An antibody Fv against a helix-turn-helix DNA binding domain protein

A lone phenylalanine, set in a helix amid several tyrosines, marks the site this antibody addresses on its target, a helix-turn-helix DNA binding domain protein.

Target sequence: MTTTETRPLHVIAREIRKTWPKVYFGAVPYLEAMAALGSVHDNYGYDSGDSIVRYFLSNASTWRGEDARRIKAELKAMVK

Starting Fv: VH: QVQLQESGPGLVKPSETLSLTCTVSGFSINVHLWHWVRQAPGKGLEWLGVITNRGTTKYNTPFTSRLTISVDTSKNQFSLKLSSVTAADTAVYYCARWGERGLDHWGQGTLVTVSS VL: EIVLTQSPDFQSVTPKEKVTITCRASQSIDKNLHWYQQKPDQSPKLLIKHASTLESGIPSRFSGSGSGTDFTLTINSLEAEDAATYYCQQTYDFRLTFGQGTKLEIK

Predicted structure:
Amino acid sequence: MTTTETRPLHVIAREIRKTWPKVYFGAVPYLEAMAALGSVHDNYGYDSGDSIVRYFLSNASTWRGEDARRIKAELKAMVK
Amino acid sequence: QVQLQESGPGLVKPSETLSLTCTVSGFSINVHLWHWVRQAPGKGLEWLGVITNRGTTKYNTPFTSRLTISVDTSKNQFSLKLSSVTAADTAVYYCARWGERGLDHWGQGTLVTVSS
Amino acid sequence: EIVLTQSPDFQSVTPKEKVTITCRASQSIDKNLHWYQQKPDQSPKLLIKHASTLESGIPSRFSGSGSGTDFTLTINSLEAEDAATYYCQQTYDFRLTFGQGTKLEIK
Repeated sequence: MTTTETRPLHVIAREIRKTWPKVYFGAVPYLEAMAALGSVHDNYGYDSGDSIVRYFLSNASTWRGEDARRIKAELKAMVK
Repeated sequence: QVQLQESGPGLVKPSETLSLTCTVSGFSINVHLWHWVRQAPGKGLEWLGVITNRGTTKYNTPFTSRLTISVDTSKNQFSLKLSSVTAADTAVYYCARWGERGLDHWGQGTLVTVSS
Repeated sequence: EIVLTQSPDFQSVTPKEKVTITCRASQSIDKNLHWYQQKPDQSPKLLIKHASTLESGIPSRFSGSGSGTDFTLTINSLEAEDAATYYCQQTYDFRLTFGQGTKLEIK
């Protein structure tokens, strides 16, 4: 039995836009790429979805609060 | 592996336009932020500007009237044009990629001399 | 404009010693401070990102600390290959700025 429940990346990206009103400029390209992806296993050009999420997280350190902690934890659980 | 390479004329006459191209290989230009930085001989690093994959630009304040940065995704290149140059624009020009919260990849740099 | 002031401008150092370089920002930039190494006739190389995170492939003798306005780059047990100019750089605002540089030479 293999039941995995993860939200699609594009759904998460939409929630990030709602909960981070002024997205840090360095995170914007990665957030936009996430909006085009279903999972960390998809590719965005030569980048894996896993890499795109890691780039987003690297650029999201100034995003703070309960929503930020929850969503970052969700994203970190998807990547190594 | 990501590699960046600057190209363009090494000598430009005063009042003319300095034009450089950065060719990106090993990675797609469509995702990251792409920067130009320069360094006058014996001086420190000066940020010039950035272009996004969507063509949105931001320029350092002293250059807003003279600087144009553009991207050509079909060639995996981005370019710099600096108009009305003077001797003060003599510098090594670097292209660089913003990735993991810093300029993590740099070209080798190209010296542009502004002289009559 | 966010001004970064490094100290010292120049330092002559002995191998195996601990070296400390500071960077002070004109306003709080949280941890949006990065360190670069530039050897003569080479491109800058990212050493430390986000004040304290070591870039992949950088020796563990390099470390960074600080938050707000005061930041430090430390080289524990300096090696001859560390002779270079070091720059801090902020990314709090999209208008990136660099410190003026600190040149380290080996005695």

HC and LC denote the antibody's heavy and light chains, each numbered sequentially rather than by an antibody scheme. Every structure here is predicted, and every binding outcome is computed from those structures rather than measured. Each design is built on and compared with the best so far, the incumbent.

Design 1. HC p.Val31Tyr enlarges a CDR-H1 residue lying against target Tyr30 and Tyr44. HC p.Arg101Ser shortens a CDR-H3 residue that contacts target Tyr24 and Ser58 and hydrogen-bonds to Ser61 and the Asn59 backbone. The pair is predicted to diminish binding greatly. No reliable pose emerges, and neither edit can be singled out.

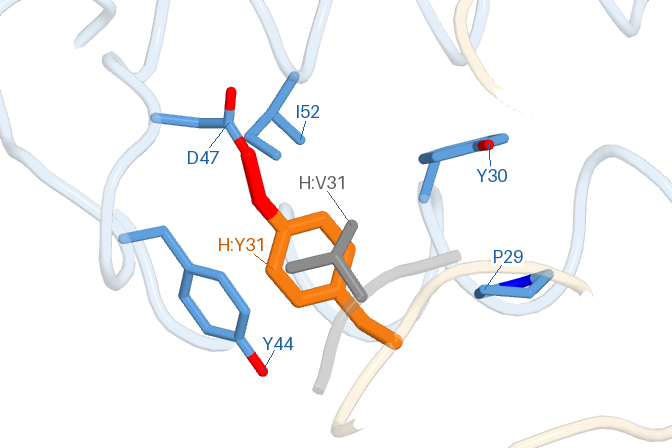
HC p.Val31Tyr, with the old side chain gray, the new one orange, and target residues including Tyr30 and Tyr44 blue. Only one of the repeated predictions is pictured each time, with dashes for its possible hydrogen bonds; the text follows the consensus of the predictions, so the two can differ.

Design 2. HC p.Val31Ser comes with HC p.His32Ile. The valine meets target Tyr30 and Tyr44, while the histidine hydrogen-bonds to Tyr30 and rests against it and Tyr55. Diminished binding is predicted. The modelled placement is too uncertain to show why.

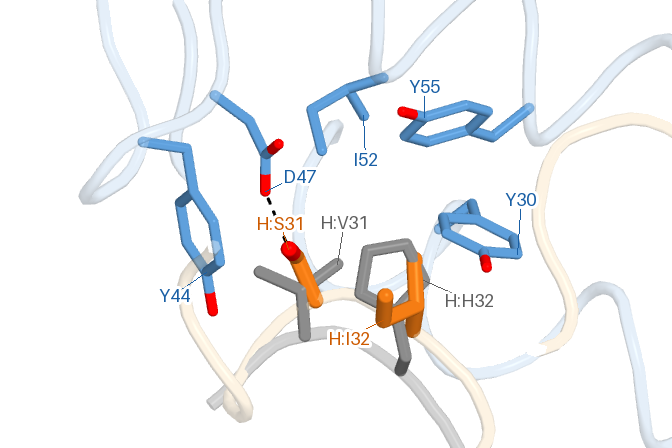
HC p.Val31Ser and p.His32Ile near target Tyr30, Tyr44 and Tyr55.

Design 3. HC p.Phe27Leu removes a CDR-H1 ring that leans on target Asp47. Predicted binding hardly changes, so the starting Fv remains the incumbent. The leucine finds no lasting partner, suggesting that the ring's contact is dispensable.

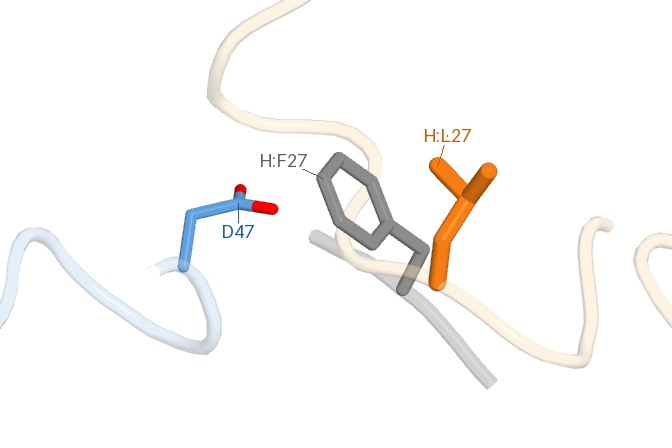
HC p.Phe27Leu beside target Asp47.

Design 4. HC p.Trp98Ser shrinks a CDR-H3 residue that hydrogen-bonds to target Asn59 through its side chain and Tyr30 through its backbone. This is predicted to boost binding and becomes the incumbent. Serine keeps only the backbone bond. Some contacts elsewhere lapse, but HC Val50 and Thr52 now reach target Phe25, and the threonine also meets Pro29. Removing the bulky indole probably lets CDR-H2 settle against that helix.

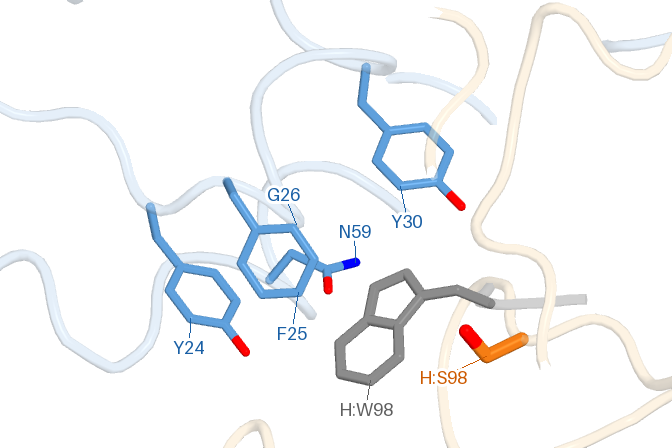
HC p.Trp98Ser with target Phe25, Tyr30 and Asn59.

Design 5. HC p.Leu33Met alters a contact with target Gly26 and Pro29. HC p.Glu100Trp replaces a residue that forms a salt bridge with target Arg54, lies against Tyr55 and bonds through its backbone to Ser58. Together they are predicted to diminish binding sharply. Without a dependable pose, the new contacts are unknown.

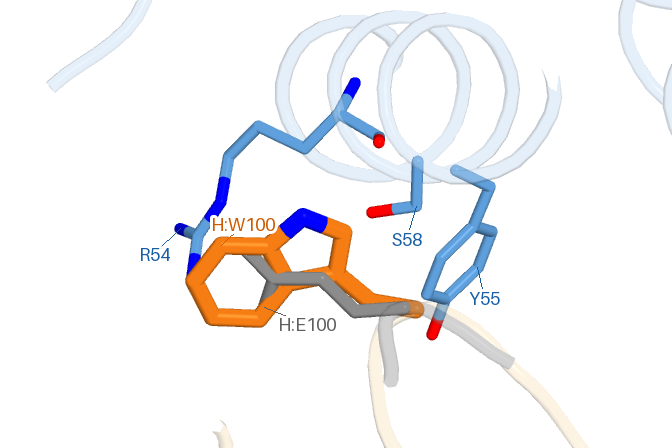
HC p.Glu100Trp with target Arg54, Tyr55 and Ser58.

Design 6. HC p.Glu100Trp now comes alone, replacing the partner of target Arg54. It is predicted to diminish binding. Tryptophan lies against target Arg54 and Tyr55 and keeps the Ser58 bond, so the missing charge pair is the likely cost. The steeper fall in design 5 suggests that methionine added a penalty there.

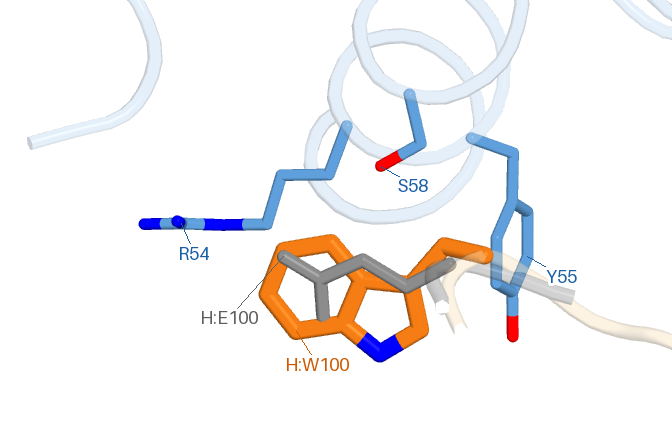
Target Arg54, Tyr55 and Ser58 around HC p.Glu100Trp.

Design 7. HC p.His32Arg replaces a histidine that now hydrogen-bonds to target Tyr30 and Asp47, while HC p.Arg54Lys alters the CDR-H2 salt bridge to target Glu32. Predicted binding holds level, and the incumbent stays. The new arginine pairs with target Asp47 and hydrogen-bonds to Tyr55, whereas the lysine only grazes Glu32. A gain may offset a loss, or both edits may be neutral.

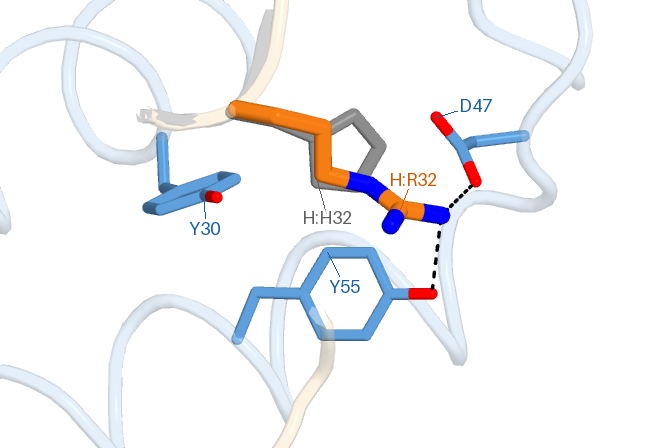
HC p.His32Arg among target Tyr30, Asp47 and Tyr55.

Design 8. HC p.Val31Phe puts a ring where valine meets target Tyr30 and Tyr44. The prediction is diminished binding. Phenylalanine additionally reaches target Pro29, Ala33, Ile52 and Tyr55, but HC His32 loses its bond to target Asp47 and HC Thr56 leaves target Phe25. The extra bulk may unseat other parts of the interface.

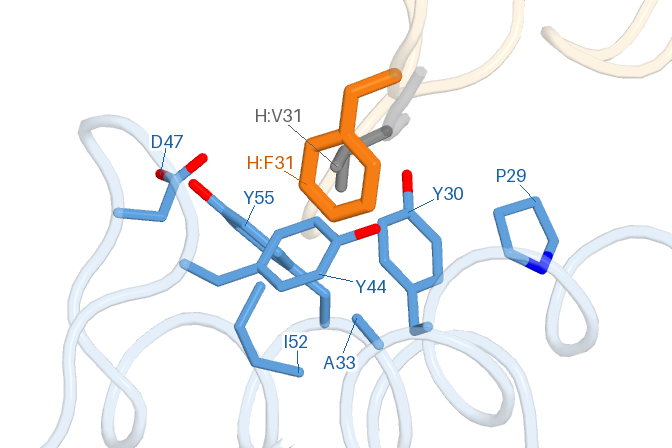
HC p.Val31Phe with target Pro29, Tyr30, Tyr44, Ile52 and Tyr55.

Design 9. HC p.Gly99Phe adds a side chain where CDR-H3 skims target Tyr30, Tyr55 and Asn59. LC p.Phe94Asp replaces a CDR-L3 ring resting on target Phe25. These edits are predicted to diminish binding severely. The new phenylalanine meets target Tyr55, which HC Glu100 relinquishes, and the aspartate scarcely reaches target Tyr24 or Phe25. Crowding, lost aromatic contact or both could be responsible.

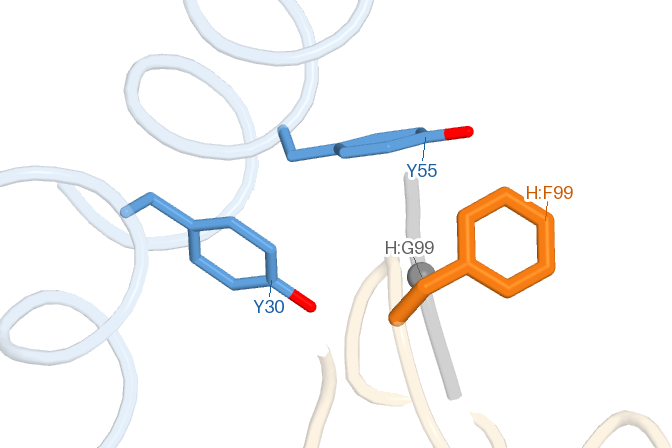
HC p.Gly99Phe beside target Tyr30 and Tyr55.

Design 10. HC p.Gly26Ile and HC p.Phe27Val change a glycine that brushes target Tyr46 and a ring that lies against Tyr46 and Asp47. Binding is predicted to stay about the same, and neither edit is kept. Isoleucine remains marginal and valine retains only the Tyr46 contact, consistent with a tolerant edge of the interface.

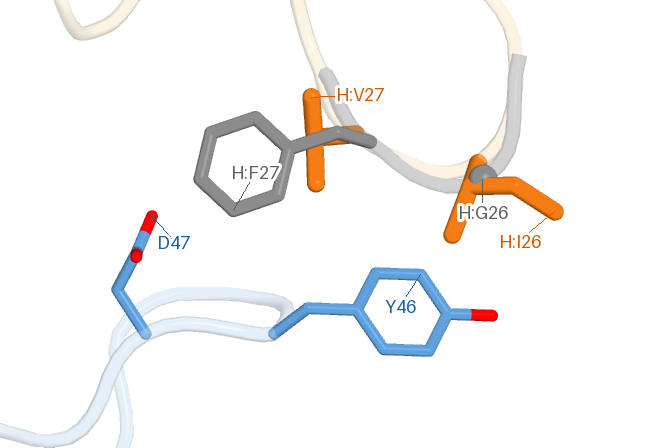
HC p.Gly26Ile and p.Phe27Val near target Tyr46 and Asp47.

Design 11. HC p.Thr56Arg lengthens a CDR-H2 residue touching target Phe25, and LC p.Tyr92Leu replaces a CDR-L3 residue with no stable target contact. A boost in binding is predicted, and both edits join the incumbent. Arginine stays on target Phe25 and leucine just reaches Thr62. In CDR-H3, HC Gly99 gains a backbone bond to target Asn59, and its neighbours gain contacts with Ser58 and Asn59. The benefit may therefore be indirect, and cannot be assigned to either edit.

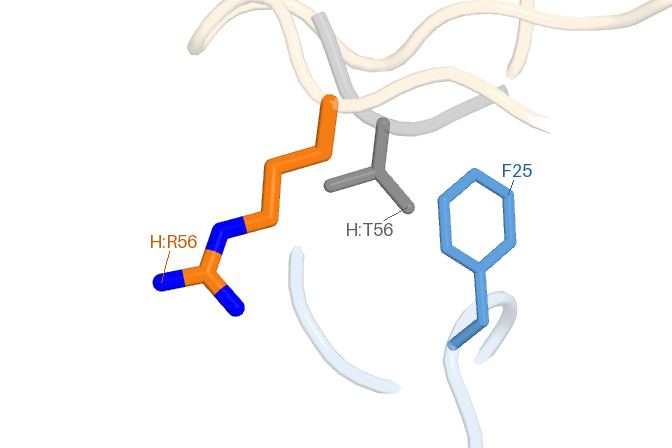
HC p.Thr56Arg beside target Phe25.

Design 12. HC p.His32Leu puts a hydrocarbon in place of the ring that hydrogen-bonds to target Tyr30 and Asp47. This is predicted to diminish binding greatly. Leucine still fits against target Tyr30 and Tyr55 but makes neither bond, suggesting that this position needs polar chemistry as well as shape.

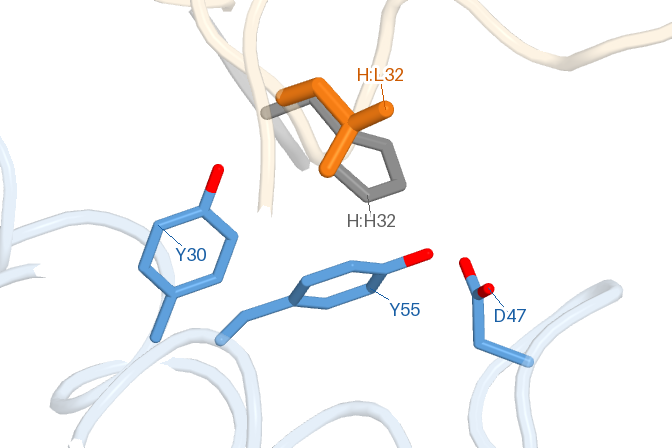
HC p.His32Leu among target Tyr30, Asp47 and Tyr55.

Design 13. HC p.Thr52Phe and HC p.Lys58Trp bring aromatics to two CDR-H2 positions touching target Phe25, the first also touching Pro29. Strongly diminished binding is predicted. Tryptophan keeps the target Phe25 contact, but the new phenylalanine sits on Val28 and Pro29, and HC Val50 and Phe27 lose their packing. The larger rings may prevent close seating, though their effects are not separated.

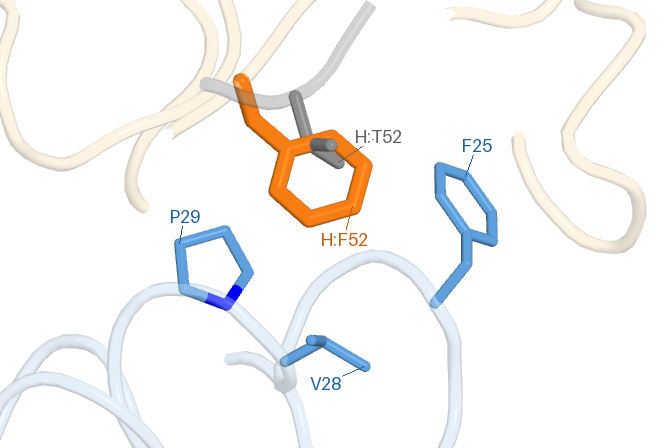
HC p.Thr52Phe with target Phe25, Val28 and Pro29.

Design 14. HC p.His32Val puts a small branched residue where histidine bonds to target Tyr30 and Asp47. The edit is predicted to diminish binding. Valine contacts only target Tyr55, and HC Ser98 loses its backbone bond to target Tyr30. Lost polarity again seems likely, although the contacts do not clearly explain why valine costs less than leucine.

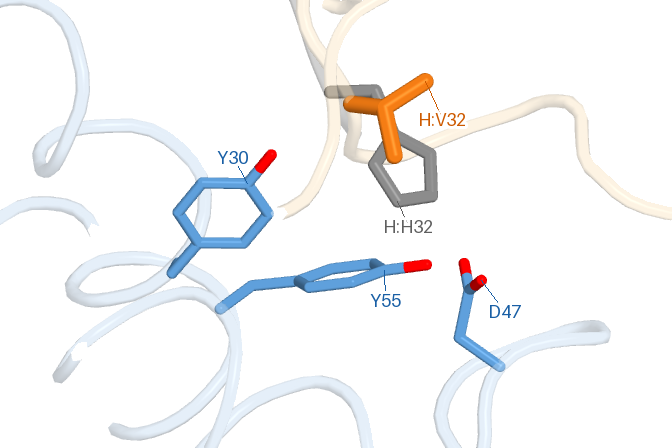
Target Tyr30, Asp47 and Tyr55 around HC p.His32Val.

Design 15. LC p.Asn32Leu changes a CDR-L1 residue without a consistent target partner. LC p.Asp93Lys reverses the charge of a CDR-L3 residue whose backbone bonds to target Tyr24. The pair is predicted to boost binding and is carried forward. Leucine merely brushes target Ser61 and lysine has no persistent contact. Elsewhere, LC Asp30 regains a salt bridge to target Arg64 and LC Phe94 returns to target Phe25, while hydrogen bonds to Ser61 and Tyr24 lapse. The light chain may sit better, but neither edit can take sole credit.

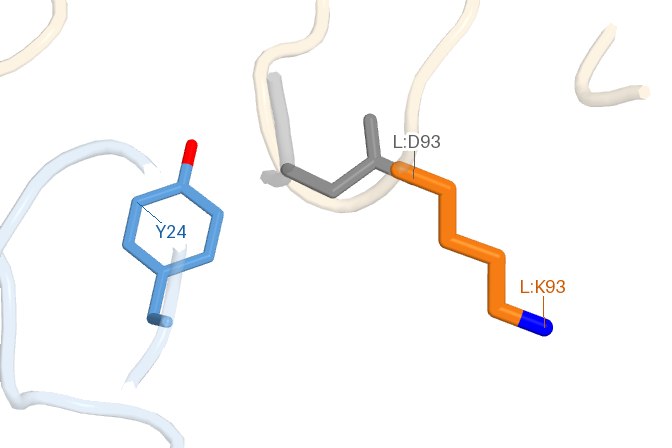
LC p.Asp93Lys near target Tyr24.

Design 16. HC p.Ser98Arg lengthens the residue whose backbone bonds to target Tyr30. It is predicted to diminish binding steeply. Arginine adds hydrogen bonds to target Tyr24 and Asn59, but HC Arg101 loses its hold on target Ser58 and Asn59, and LC Phe94 leaves target Tyr24. As with the original tryptophan, bulk here seems to cost more than its bonds return.

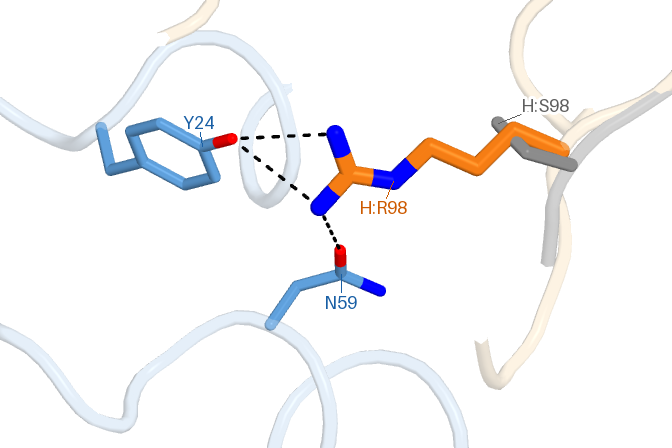
HC p.Ser98Arg with target Tyr24 and Asn59.

Design 17. HC p.Gly26Trp and LC p.Leu92Ser alter glancing contacts, the first with target Tyr46 and the second with Tyr24 and Thr62. Predicted binding is essentially unchanged, and the incumbent stands. Tryptophan still only skims target Tyr46, which HC Phe27 and Ser28 no longer lie against, and the new serine finds no regular partner. Both positions appear peripheral.

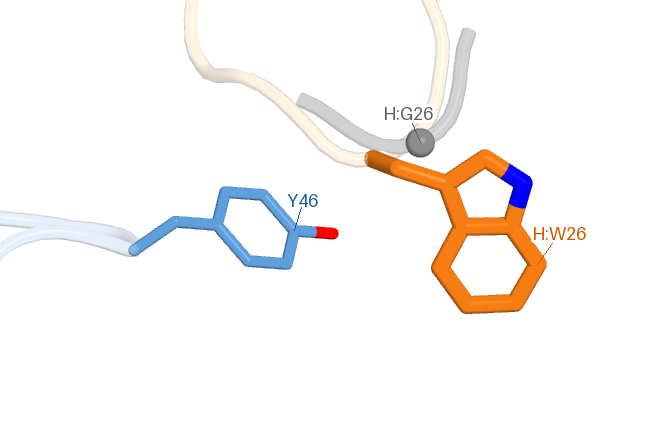
HC p.Gly26Trp near target Tyr46.

Design 18. HC p.Gly99Phe replaces a glycine whose backbone now bonds to target Tyr30 and Asn59, and LC p.Thr91Ala trims a residue grazing target Tyr24. The combination is predicted to diminish binding greatly. No trustworthy pose results. The glycine edit, shared with design 9, is the natural suspect, but it is never tested alone.

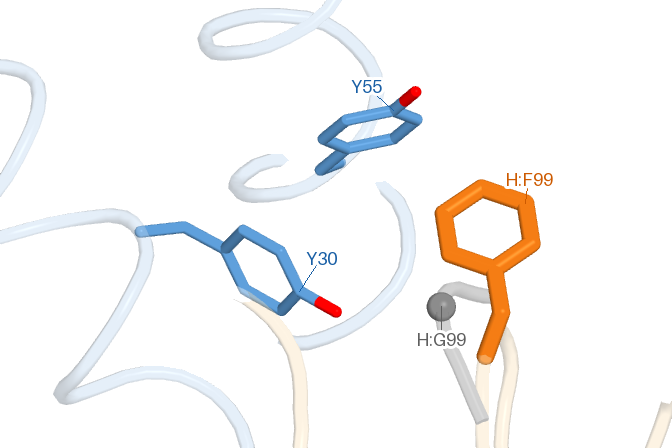
Target Tyr30 and Tyr55 beside HC p.Gly99Phe.

The best overall is design 15, which carries HC p.Thr56Arg and p.Trp98Ser with LC p.Asn32Leu, p.Tyr92Leu and p.Asp93Lys. Its interface is modelled with confidence, and these edits together are predicted to boost binding greatly over the start.

Final Fv: VH: QVQLQESGPGLVKPSETLSLTCTVSGFSINVHLWHWVRQAPGKGLEWLGVITNRGRTKYNTPFTSRLTISVDTSKNQFSLKLSSVTAADTAVYYCARSGERGLDHWGQGTLVTVSS VL: EIVLTQSPDFQSVTPKEKVTITCRASQSIDKLLHWYQQKPDQSPKLLIKHASTLESGIPSRFSGSGSGTDFTLTINSLEAEDAATYYCQQTLKFRLTFGQGTKLEIK

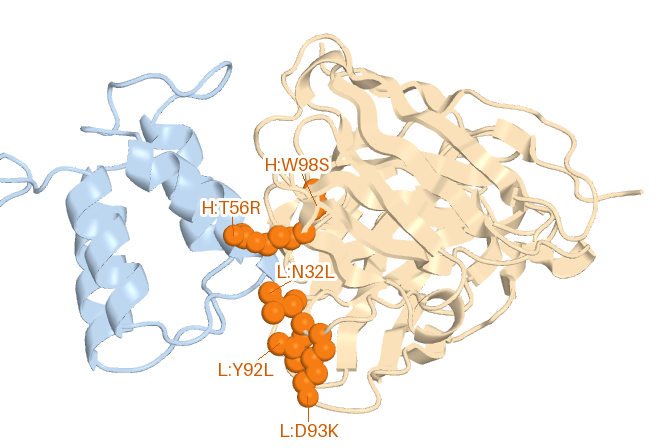
The whole final complex, with the target pale blue, the antibody pale orange and side chains that differ from the start as orange spheres.

The predictions favor a binder that surrounds target Phe25 and Pro29 closely. Modest side chains at HC Leu33, Val50 and Thr52 do this, with HC Arg56, HC Lys58 and the LC Phe94 ring also meeting the phenylalanine. At target Tyr30 and Tyr55, they favor a compact HC Val31 and a hydrogen-bonding residue at HC position 32, either histidine or perhaps arginine. Small residues at HC Ser98 and probably Gly99 let the backbone bond to target Tyr30 and Asn59, with HC Arg101 reaching across target Tyr24, Ser58 and Asn59.

Complementary charges complete the modelled interface. The clearest case is for HC Glu100 near target Arg54, while HC Arg54 pairs with target Glu32 and LC Asp30 with target Arg64. HC positions 26 and 27 appear permissive. The predictions argue against aliphatic residues at HC 32, bulk at HC 31 and 98, and tryptophan at HC 100. On the weaker evidence of paired edits, they also discourage large aromatics at HC 52, 58 and 99. On this surface, a side chain that adds contacts of its own can still lower predicted binding when its neighbours lose theirs.